Target, a DUF4911 domain-containing protein: MKDKPQTIKATIASGFLDQYIEMLVPALKRKFDVKPGIEGSIFMESGGTDEMLIRFLSNDETAQDIFDFINSKWQFESEPQLIS

Starting minibinder, 75 residues: MTKKEKLKILKELVLEAYKFLKKNTPISEGIAYFLDNLSDEEDDIIDGADFIKLQLKKIEKKSKEAKKLLNKLLQ

Computed backbone of the complex, before any changes:
């Protein structure tokens, strides 16, 4: 199994991207030894929510473990998605 | 002191600081969910502590900047 680009997409309340970066980046680095990049979507501020993209390099098994960790520990405005 | 006793104390401090932060700064509901349900797992307690420490650092920076401005205006 080879490491490849992985993306998790989540919906968050507008104005809180920095807090999610500050919580998730250290947590993912420590628990999974990945170096995630997290960014917000500029196009989706309508309705008081923003789209957040969490990107990292891992195999698919680790990506699923990361997704399950994120989805079990935090809440989002809609269910997050792991994008292959 | 045992590792478990240290973690219990750390968790209590994190939750006490979180209580202060909730009164003084907006926290995302999704992150509040994590802190409201903070587990006894070492990794979760450390994640919470790191986040809280960073938020307190932001408040300290804002306080220092506000004091600097007030001092200039009161000259």
């Amino acid at each position: 199994m080879k490491d490849k680009p992985q993306t998790i997409k989540a919906t968050i309340a507008s104005g809180f991207l920095d807090q999610y970066i500050e919580m998730l980046v250290p947590a993912l680095k420590r628990k999974f030894d990945v170096k995630p990049g997290i960014e917000g979507s500029i196009f989706m501020e309508s309705g008081g929510t923003d789209e957040m993209l969490i990107r990292f390099l891992s195999n698919d098994e680790t990506a699923q473990d990361i997704f399950d960790f994120i989805n079990s520990k935090w809440q989002f405005e809609s269910e997050p998605q792991l994008i292959s | 002191m045992t590792k478990k006793e240290k973690l219990k104390i750390l968790k209590e401090l994190v939750l006490e600081a979180y209580k202060f932060l909730k009164k003084n700064t907006p926290i995302s509901e999704g992150i509040a969910y994590f802190l409201d349900n903070l587990s006894d797992e070492e990794d979760d307690i450390i994640d919470g502590a790191d986040f809280i420490k960073l938020q307190l650092k932001k408040i300290e920076k804002k306080s220092k900047e506000a004091k600097k401005l007030l001092n200039k205006l009161l000259q």

The site comprised a helical face of the target, bearing Gln19, Tyr20, Glu22, Met23, Ala27 and Arg30, together with helical Lys73 and the loop residues Phe16, Trp74 and Gln75. The binder met it with its second and third helices and the loop preceding them. All structures were computed, and each mutation's effect was inferred from the predicted interface rather than measured. Each trial modified the best design so far, called the template. Below, target residues are marked as such, and all others belong to the binder.

## Trial 1: Pro26His

Versus the starting template, the Pro26His variant was probably a much weaker binder. The loop proline had rested against target Phe16, with its backbone hydrogen-bonded to target Gln19. The histidine variant could not be placed reliably, perhaps because the larger ring fitted this corner poorly.

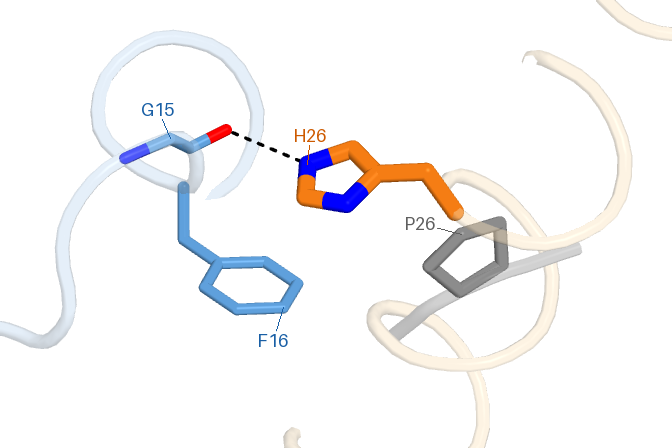
Pro26His near target Gly15 and Phe16, with the old side chain in gray, the new in orange and target residues in blue. Throughout, dashed lines are the polar contacts of just the one model drawn; the discussion ignores those that don't recur across predictions.

## Trial 2: Ile27Thr

With Ile27Thr, affinity for the target was predicted to decrease. Either loop residue only grazed target Phe16 and Gln19, and the Gly30 backbone gained a hydrogen bond to target Tyr20, so the contacts did not explain the decline.

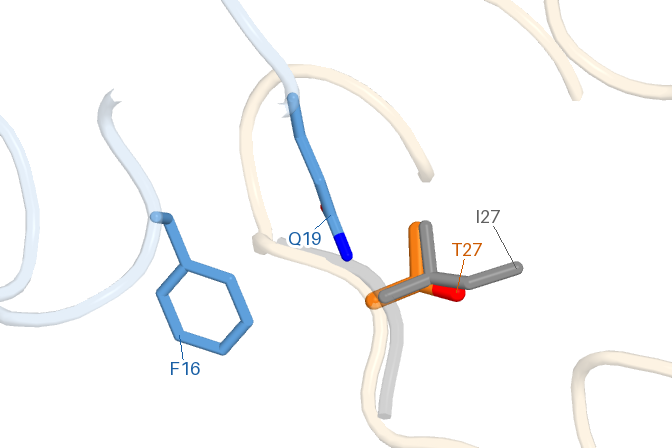
Ile27Thr beside target Phe16 and Gln19.

## Trial 3: Phe51Asn

As a variant of the template, Phe51Asn was modelled as a far weaker binder. Phe51, in the third helix, had lain against target Gln19 and Met23, and with asparagine no dependable binding mode emerged. A short polar amide presumably could not replace the ring's nonpolar contact with methionine.

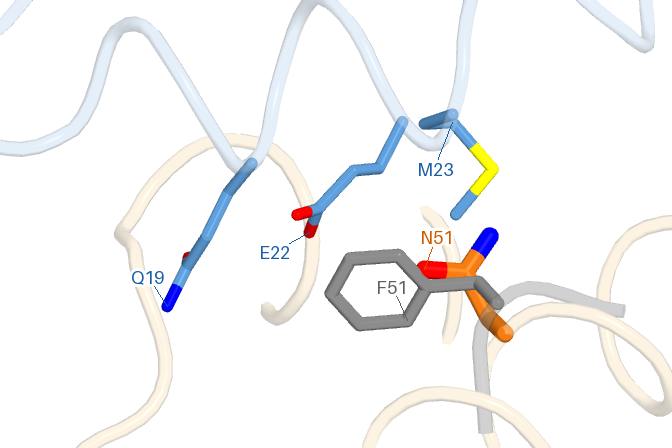
Phe51Asn laid onto the earlier design's pose, with target Gln19, Glu22 and Met23.

## Trial 4: Phe51Ser

Against the template, Phe51Ser was expected to bind much more weakly. The arrangement of the complex was again uncertain. Serine, smaller still, probably left uncovered the surface that phenylalanine had occupied on target Gln19 and Met23.

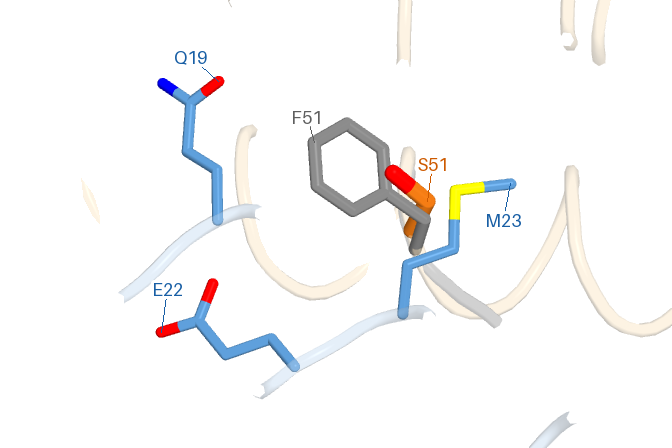
Phe51Ser with target Gln19, Glu22 and Met23.

## Trial 5: Tyr33Leu

With Tyr33Leu, predicted affinity increased greatly, and the variant became the template. Tyr33, in the second helix, had touched target Lys73, Trp74 and Gln75. Leucine reached only target Gln75, and Phe34 lost contact with target Lys73. These losses offered no evident reason for the gain.

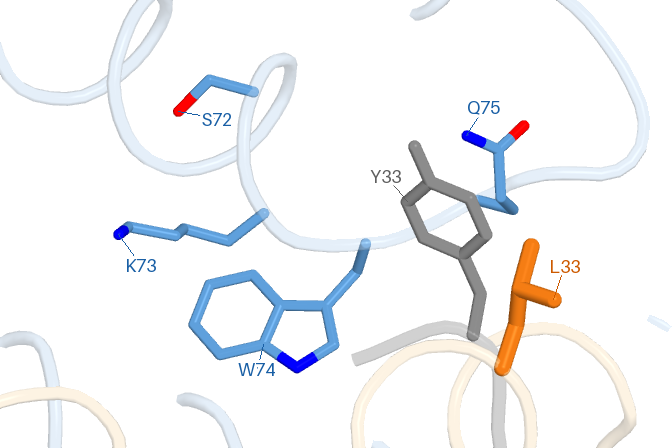
Tyr33Leu beside target Ser72, Lys73, Trp74 and Gln75.

## Trial 6: Leu35Phe/Ile46Leu

The Leu35Phe/Ile46Leu variant was computed to be a stronger binder, and both mutations joined Leu33 in the template. Position 35, in the second helix, made no consistent target contact before or after, while position 46, in the third, stayed against target Arg30. That arginine lost its salt bridge and backbone hydrogen bond with Asp43 and paired with Asp50. The variant also gained the backbone hydrogen bond between Gly30 and target Gln75, seen earlier in the starting design. Neither mutation was tested alone, so neither could take the credit.

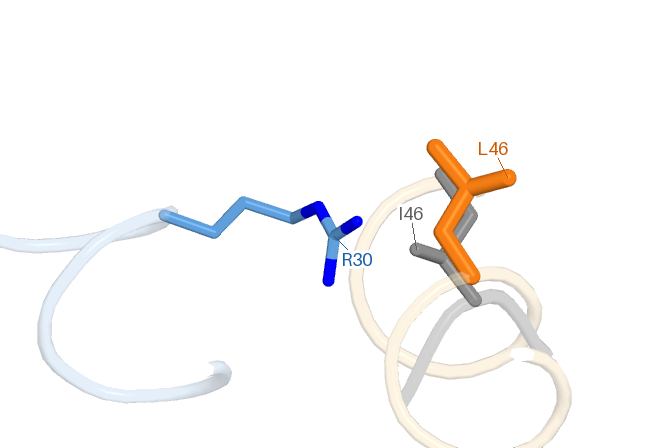
Ile46Leu beside target Arg30.

## Trial 7: Pro26Asp

Versus the template, Pro26Asp was probably an equally good binder, and it was not kept. Aspartate preserved the contact with target Phe16 and the backbone hydrogen bond to target Gln19. Proline's ring thus seemed dispensable given a compact replacement, although the larger histidine had been tested on a different template.

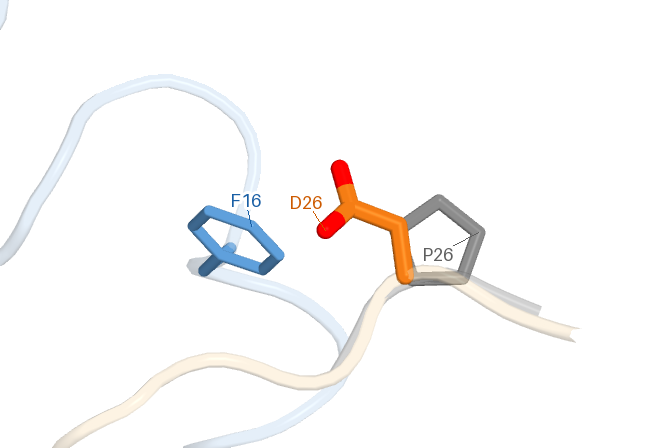
Pro26Asp beside target Phe16.

## Trial 8: Lys53Ile

With Lys53Ile, affinity was expected to stay about the same, and the template stood. Neither residue at this third-helix position engaged the target consistently, which may explain why removing the charge mattered little.

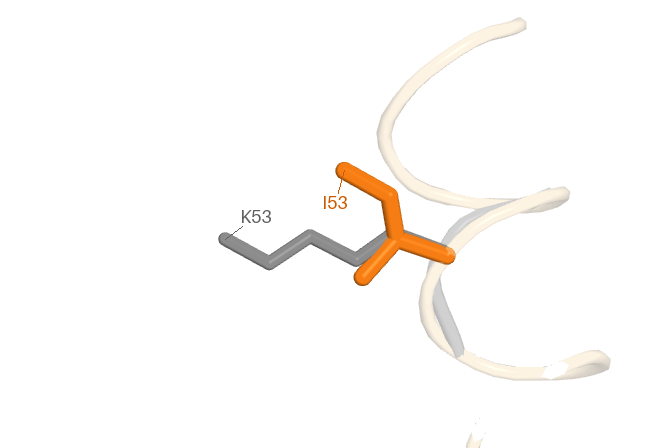
Lys53Ile, with no target residue near enough to be drawn.

## Trial 9: Ile31Met

As a variant of the template, Ile31Met was predicted to be about as effective a binder and was not adopted. In the second helix, methionine retained the contacts with target Gln19, Tyr20 and Met23, reached target Trp74 and added a backbone hydrogen bond to target Tyr20. Phe35 also met target Met23. The added contacts brought no evident benefit, suggesting that isoleucine already filled this largely hydrophobic space adequately.

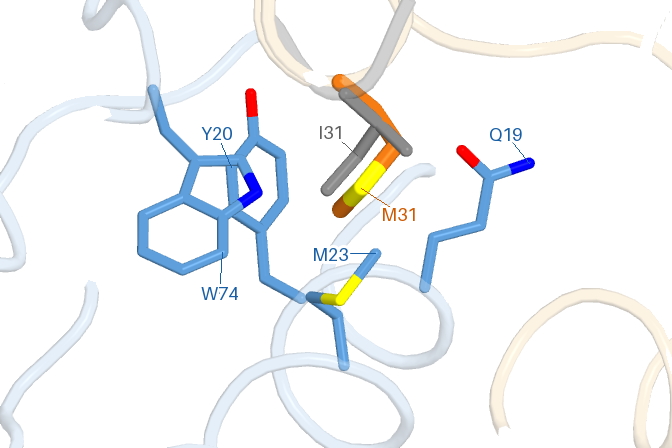
Ile31Met among target Gln19, Tyr20, Met23 and Trp74.

## Trial 10: Asp44Tyr

Compared with the template, Asp44Tyr was modelled as the weaker binder. In the third helix, a salt bridge to target Lys73 gave way to simple packing. Asp47 took up that lysine, Phe35 met target Met23, and Asp50 met target Pro26. However, Gly30 lost its bond to target Gln75, Ile31 left target Met23, and Asp43 left target Arg30. The cost may have come from the missing charge or from this wider shift.

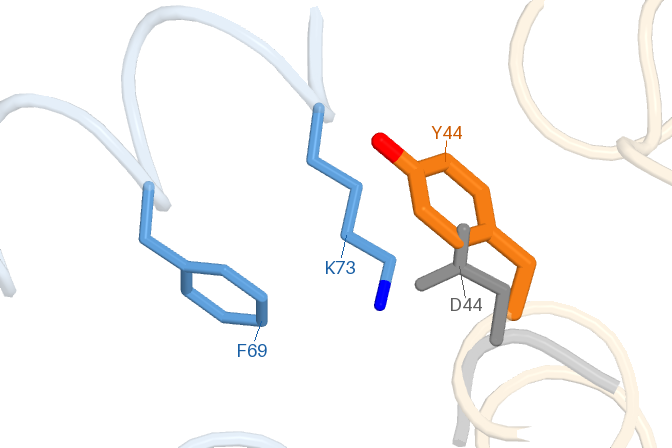
Asp44Tyr near target Phe69 and Lys73.

## Trial 11: Asp47Gln/Lys58His

With Asp47Gln/Lys58His, predicted affinity fell sharply. Gln47 still touched target Ala27 and reached target Trp74, but lacked aspartate's salt bridge to target Arg30. His58 touched and hydrogen-bonded to target Glu22, where lysine had formed a salt bridge. Phe35 replaced Ile31 against target Met23, and Gly30 lost its bond to target Gln75. Poorer charge pairing along the third helix was a plausible cause, though the two mutations could not be separated.

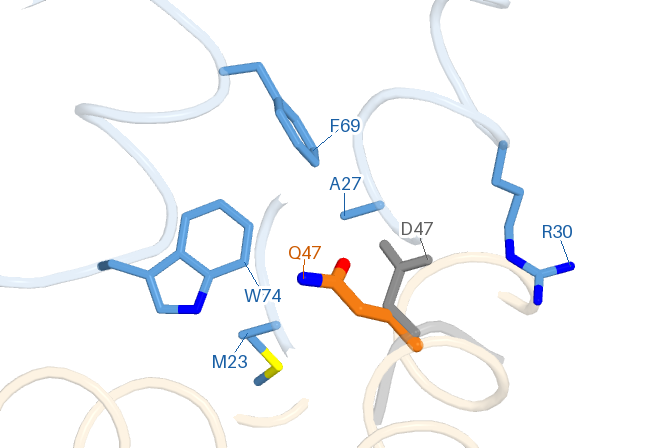
Asp47Gln with target Met23, Ala27, Arg30, Phe69 and Trp74.

## Trial 12: Asp43Pro

The Asp43Pro variant was computed to bind about as well as the template, which was retained. Asp43, early in the third helix, had leaned on target Arg30, whereas proline scarcely reached it. Because the salt bridge here had already gone in trial 6, there was probably little left to lose.

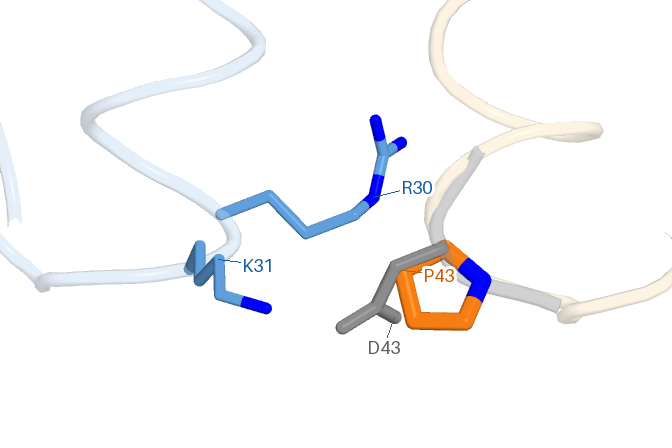
Asp43Pro near target Arg30 and Lys31.

## Trial 13: Leu46Phe

Versus the template, Leu46Phe was expected to be a comparable binder, and leucine stayed. The aromatic ring only brushed target Arg30, against which leucine had rested, suggesting that close packing here was not essential.

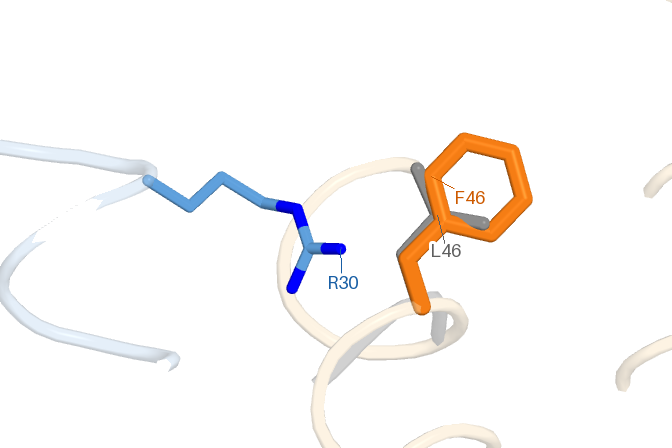
Leu46Phe beside target Arg30.

## Trial 14: Gly48Trp

With Gly48Trp, affinity was predicted to decrease greatly. This third-helix glycine had made only glancing contact with target Met23. Tryptophan lay against the methionine, while Ile31 lost contact with it. The bulky indole probably intruded where the absence of a side chain had allowed a close approach.

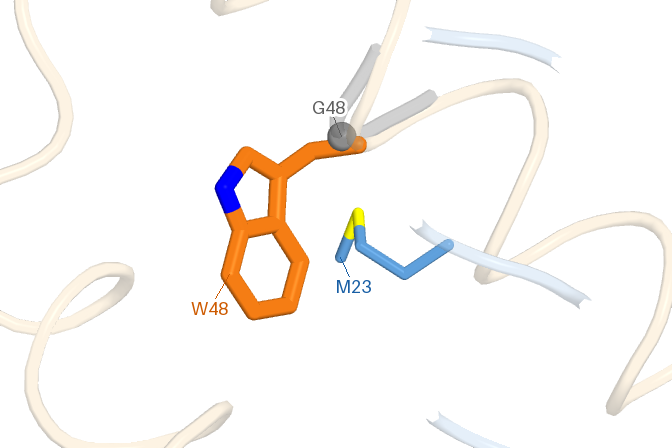
Gly48Trp beside target Met23.

## Trial 15: Gly30Pro

As a variant of the template, Gly30Pro was modelled as a far weaker binder. Gly30, in the second helix, had formed a main-chain hydrogen bond with target Gln75, which proline merely touched. Target Tyr20 lost its hydrogen bond to Ser28 and its contact with Ile31, and Leu33 parted from target Gln75. Proline has no amide hydrogen to donate and adds a rigid ring, either of which could have spoiled the fit.

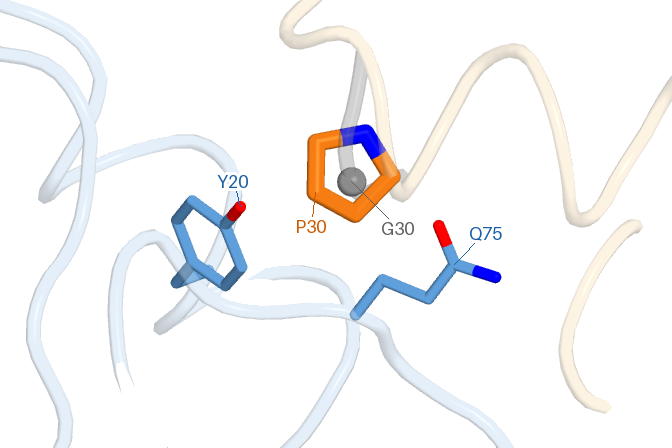
Gly30Pro with target Tyr20 and Gln75.

## Trial 16: Phe51Thr

Against the template, Phe51Thr was predicted to be much the weaker binder. Phenylalanine had spanned target Gln19, Glu22 and Met23, whereas threonine reached only the methionine. A new contact between Phe35 and target Met23 apparently did not compensate for another small polar residue at position 51.

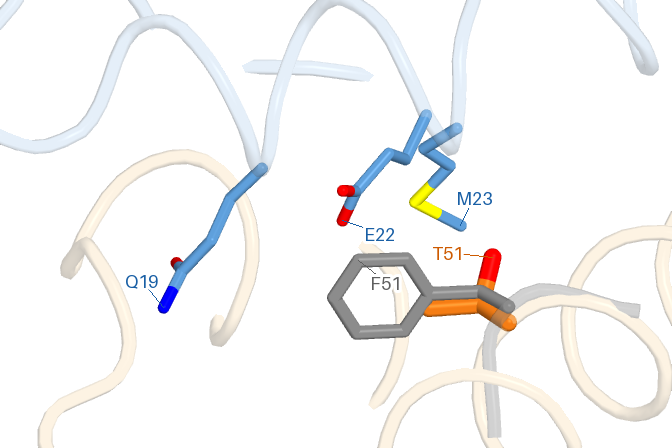
Phe51Thr with target Gln19, Glu22 and Met23.

## Trial 17: Leu33Ser

With Leu33Ser, computed affinity was essentially unchanged, and the template stood. Serine touched target Gln75 as leucine had, and Asp44 gained packing against target Lys73. Leucine's hydrophobic bulk therefore seemed to contribute little in this template.

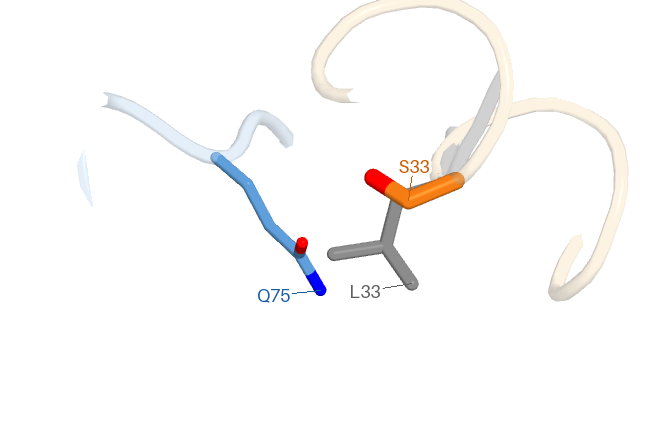
Leu33Ser beside target Gln75.

## Trial 18: Phe51Leu

The Phe51Leu variant was expected to be a weaker binder than the template. Leucine held target Gln19 and Met23 but lost target Glu22, while Phe35 met target Met23 and Asp50 met target Pro26. The penalty was milder than with polar replacements, suggesting that both hydrophobicity and the breadth of the ring mattered.

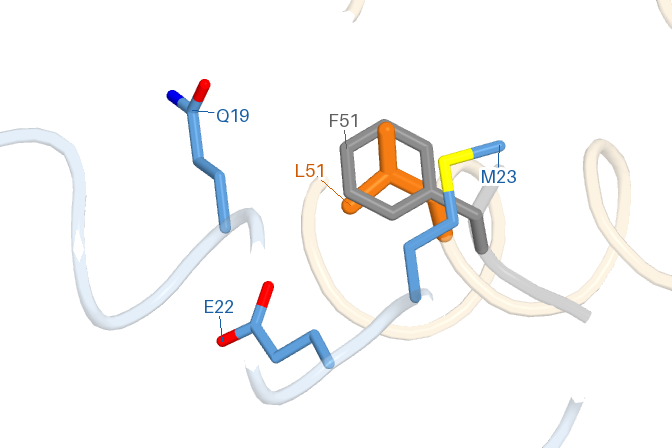
Phe51Leu with target Gln19, Glu22 and Met23.

## Trial 19: Leu33Tyr

Versus the template, Leu33Tyr was predicted to be the stronger binder, and it was carried forward. Where leucine had touched only target Gln75, the restored tyrosine also reached target Lys73 and Trp74, whose aliphatic chain and indole can suit an aromatic ring. Yet the same contacts had accompanied the poorer design in trial 5, so they could not alone explain the gain. The preference apparently depended on Leu35Phe/Ile46Leu, the only difference between the two backgrounds.

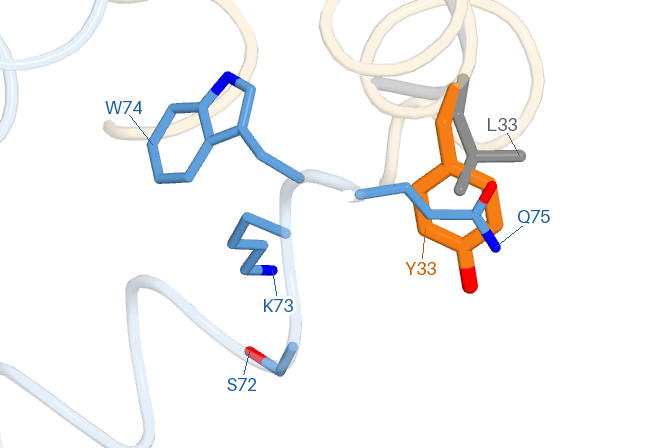
Leu33Tyr beside target Ser72, Lys73, Trp74 and Gln75.

## The resulting design and the target's preferences

The best design overall: MTKKEKLKILKELVLEAYKFLKKNTPISEGIAYFFDNLSDEEDDILDGADFIKLQLKKIEKKSKEAKKLLNKLLQ

It differed from the start only by Leu35Phe/Ile46Leu and was predicted to bind far more strongly, with a confidently modelled interface.

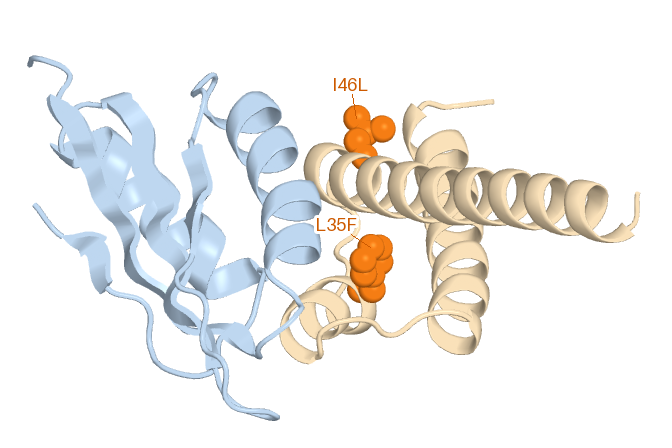
The whole final complex, with the target in pale blue, the binder in pale orange and the changed side chains, Phe35 and Leu46, as orange spheres.

The predictions favored a hydrophobic centre over target Gln19, Tyr20 and Met23. Position 51 called for phenylalanine, with leucine costly and small polar residues much more so. Position 31 accepted isoleucine or methionine, and Phe34, never varied, linked target Met23 to target Lys73 and Trp74. Phe35 and Leu46 were favored as a pair, and in their presence tyrosine was preferred at 33, whereas leucine had done much better without them. Glycine was best retained at 30, where it bonded to the backbone of target Gln75, and at 48, close to target Met23.

Around this centre, the favored designs matched the target's charges, with Asp44 facing target Lys73, Asp47 and Asp50 facing target Arg30, and Lys58 facing target Glu22. Aspartate at 26, proline at 43, phenylalanine at 46 and isoleucine at 53 were tolerated without benefit. The predictions argued against histidine at 26, threonine at 27, proline at 30, tyrosine at 44, tryptophan at 48, a smaller side chain at 51, and removing the charges at 47 and 58 together.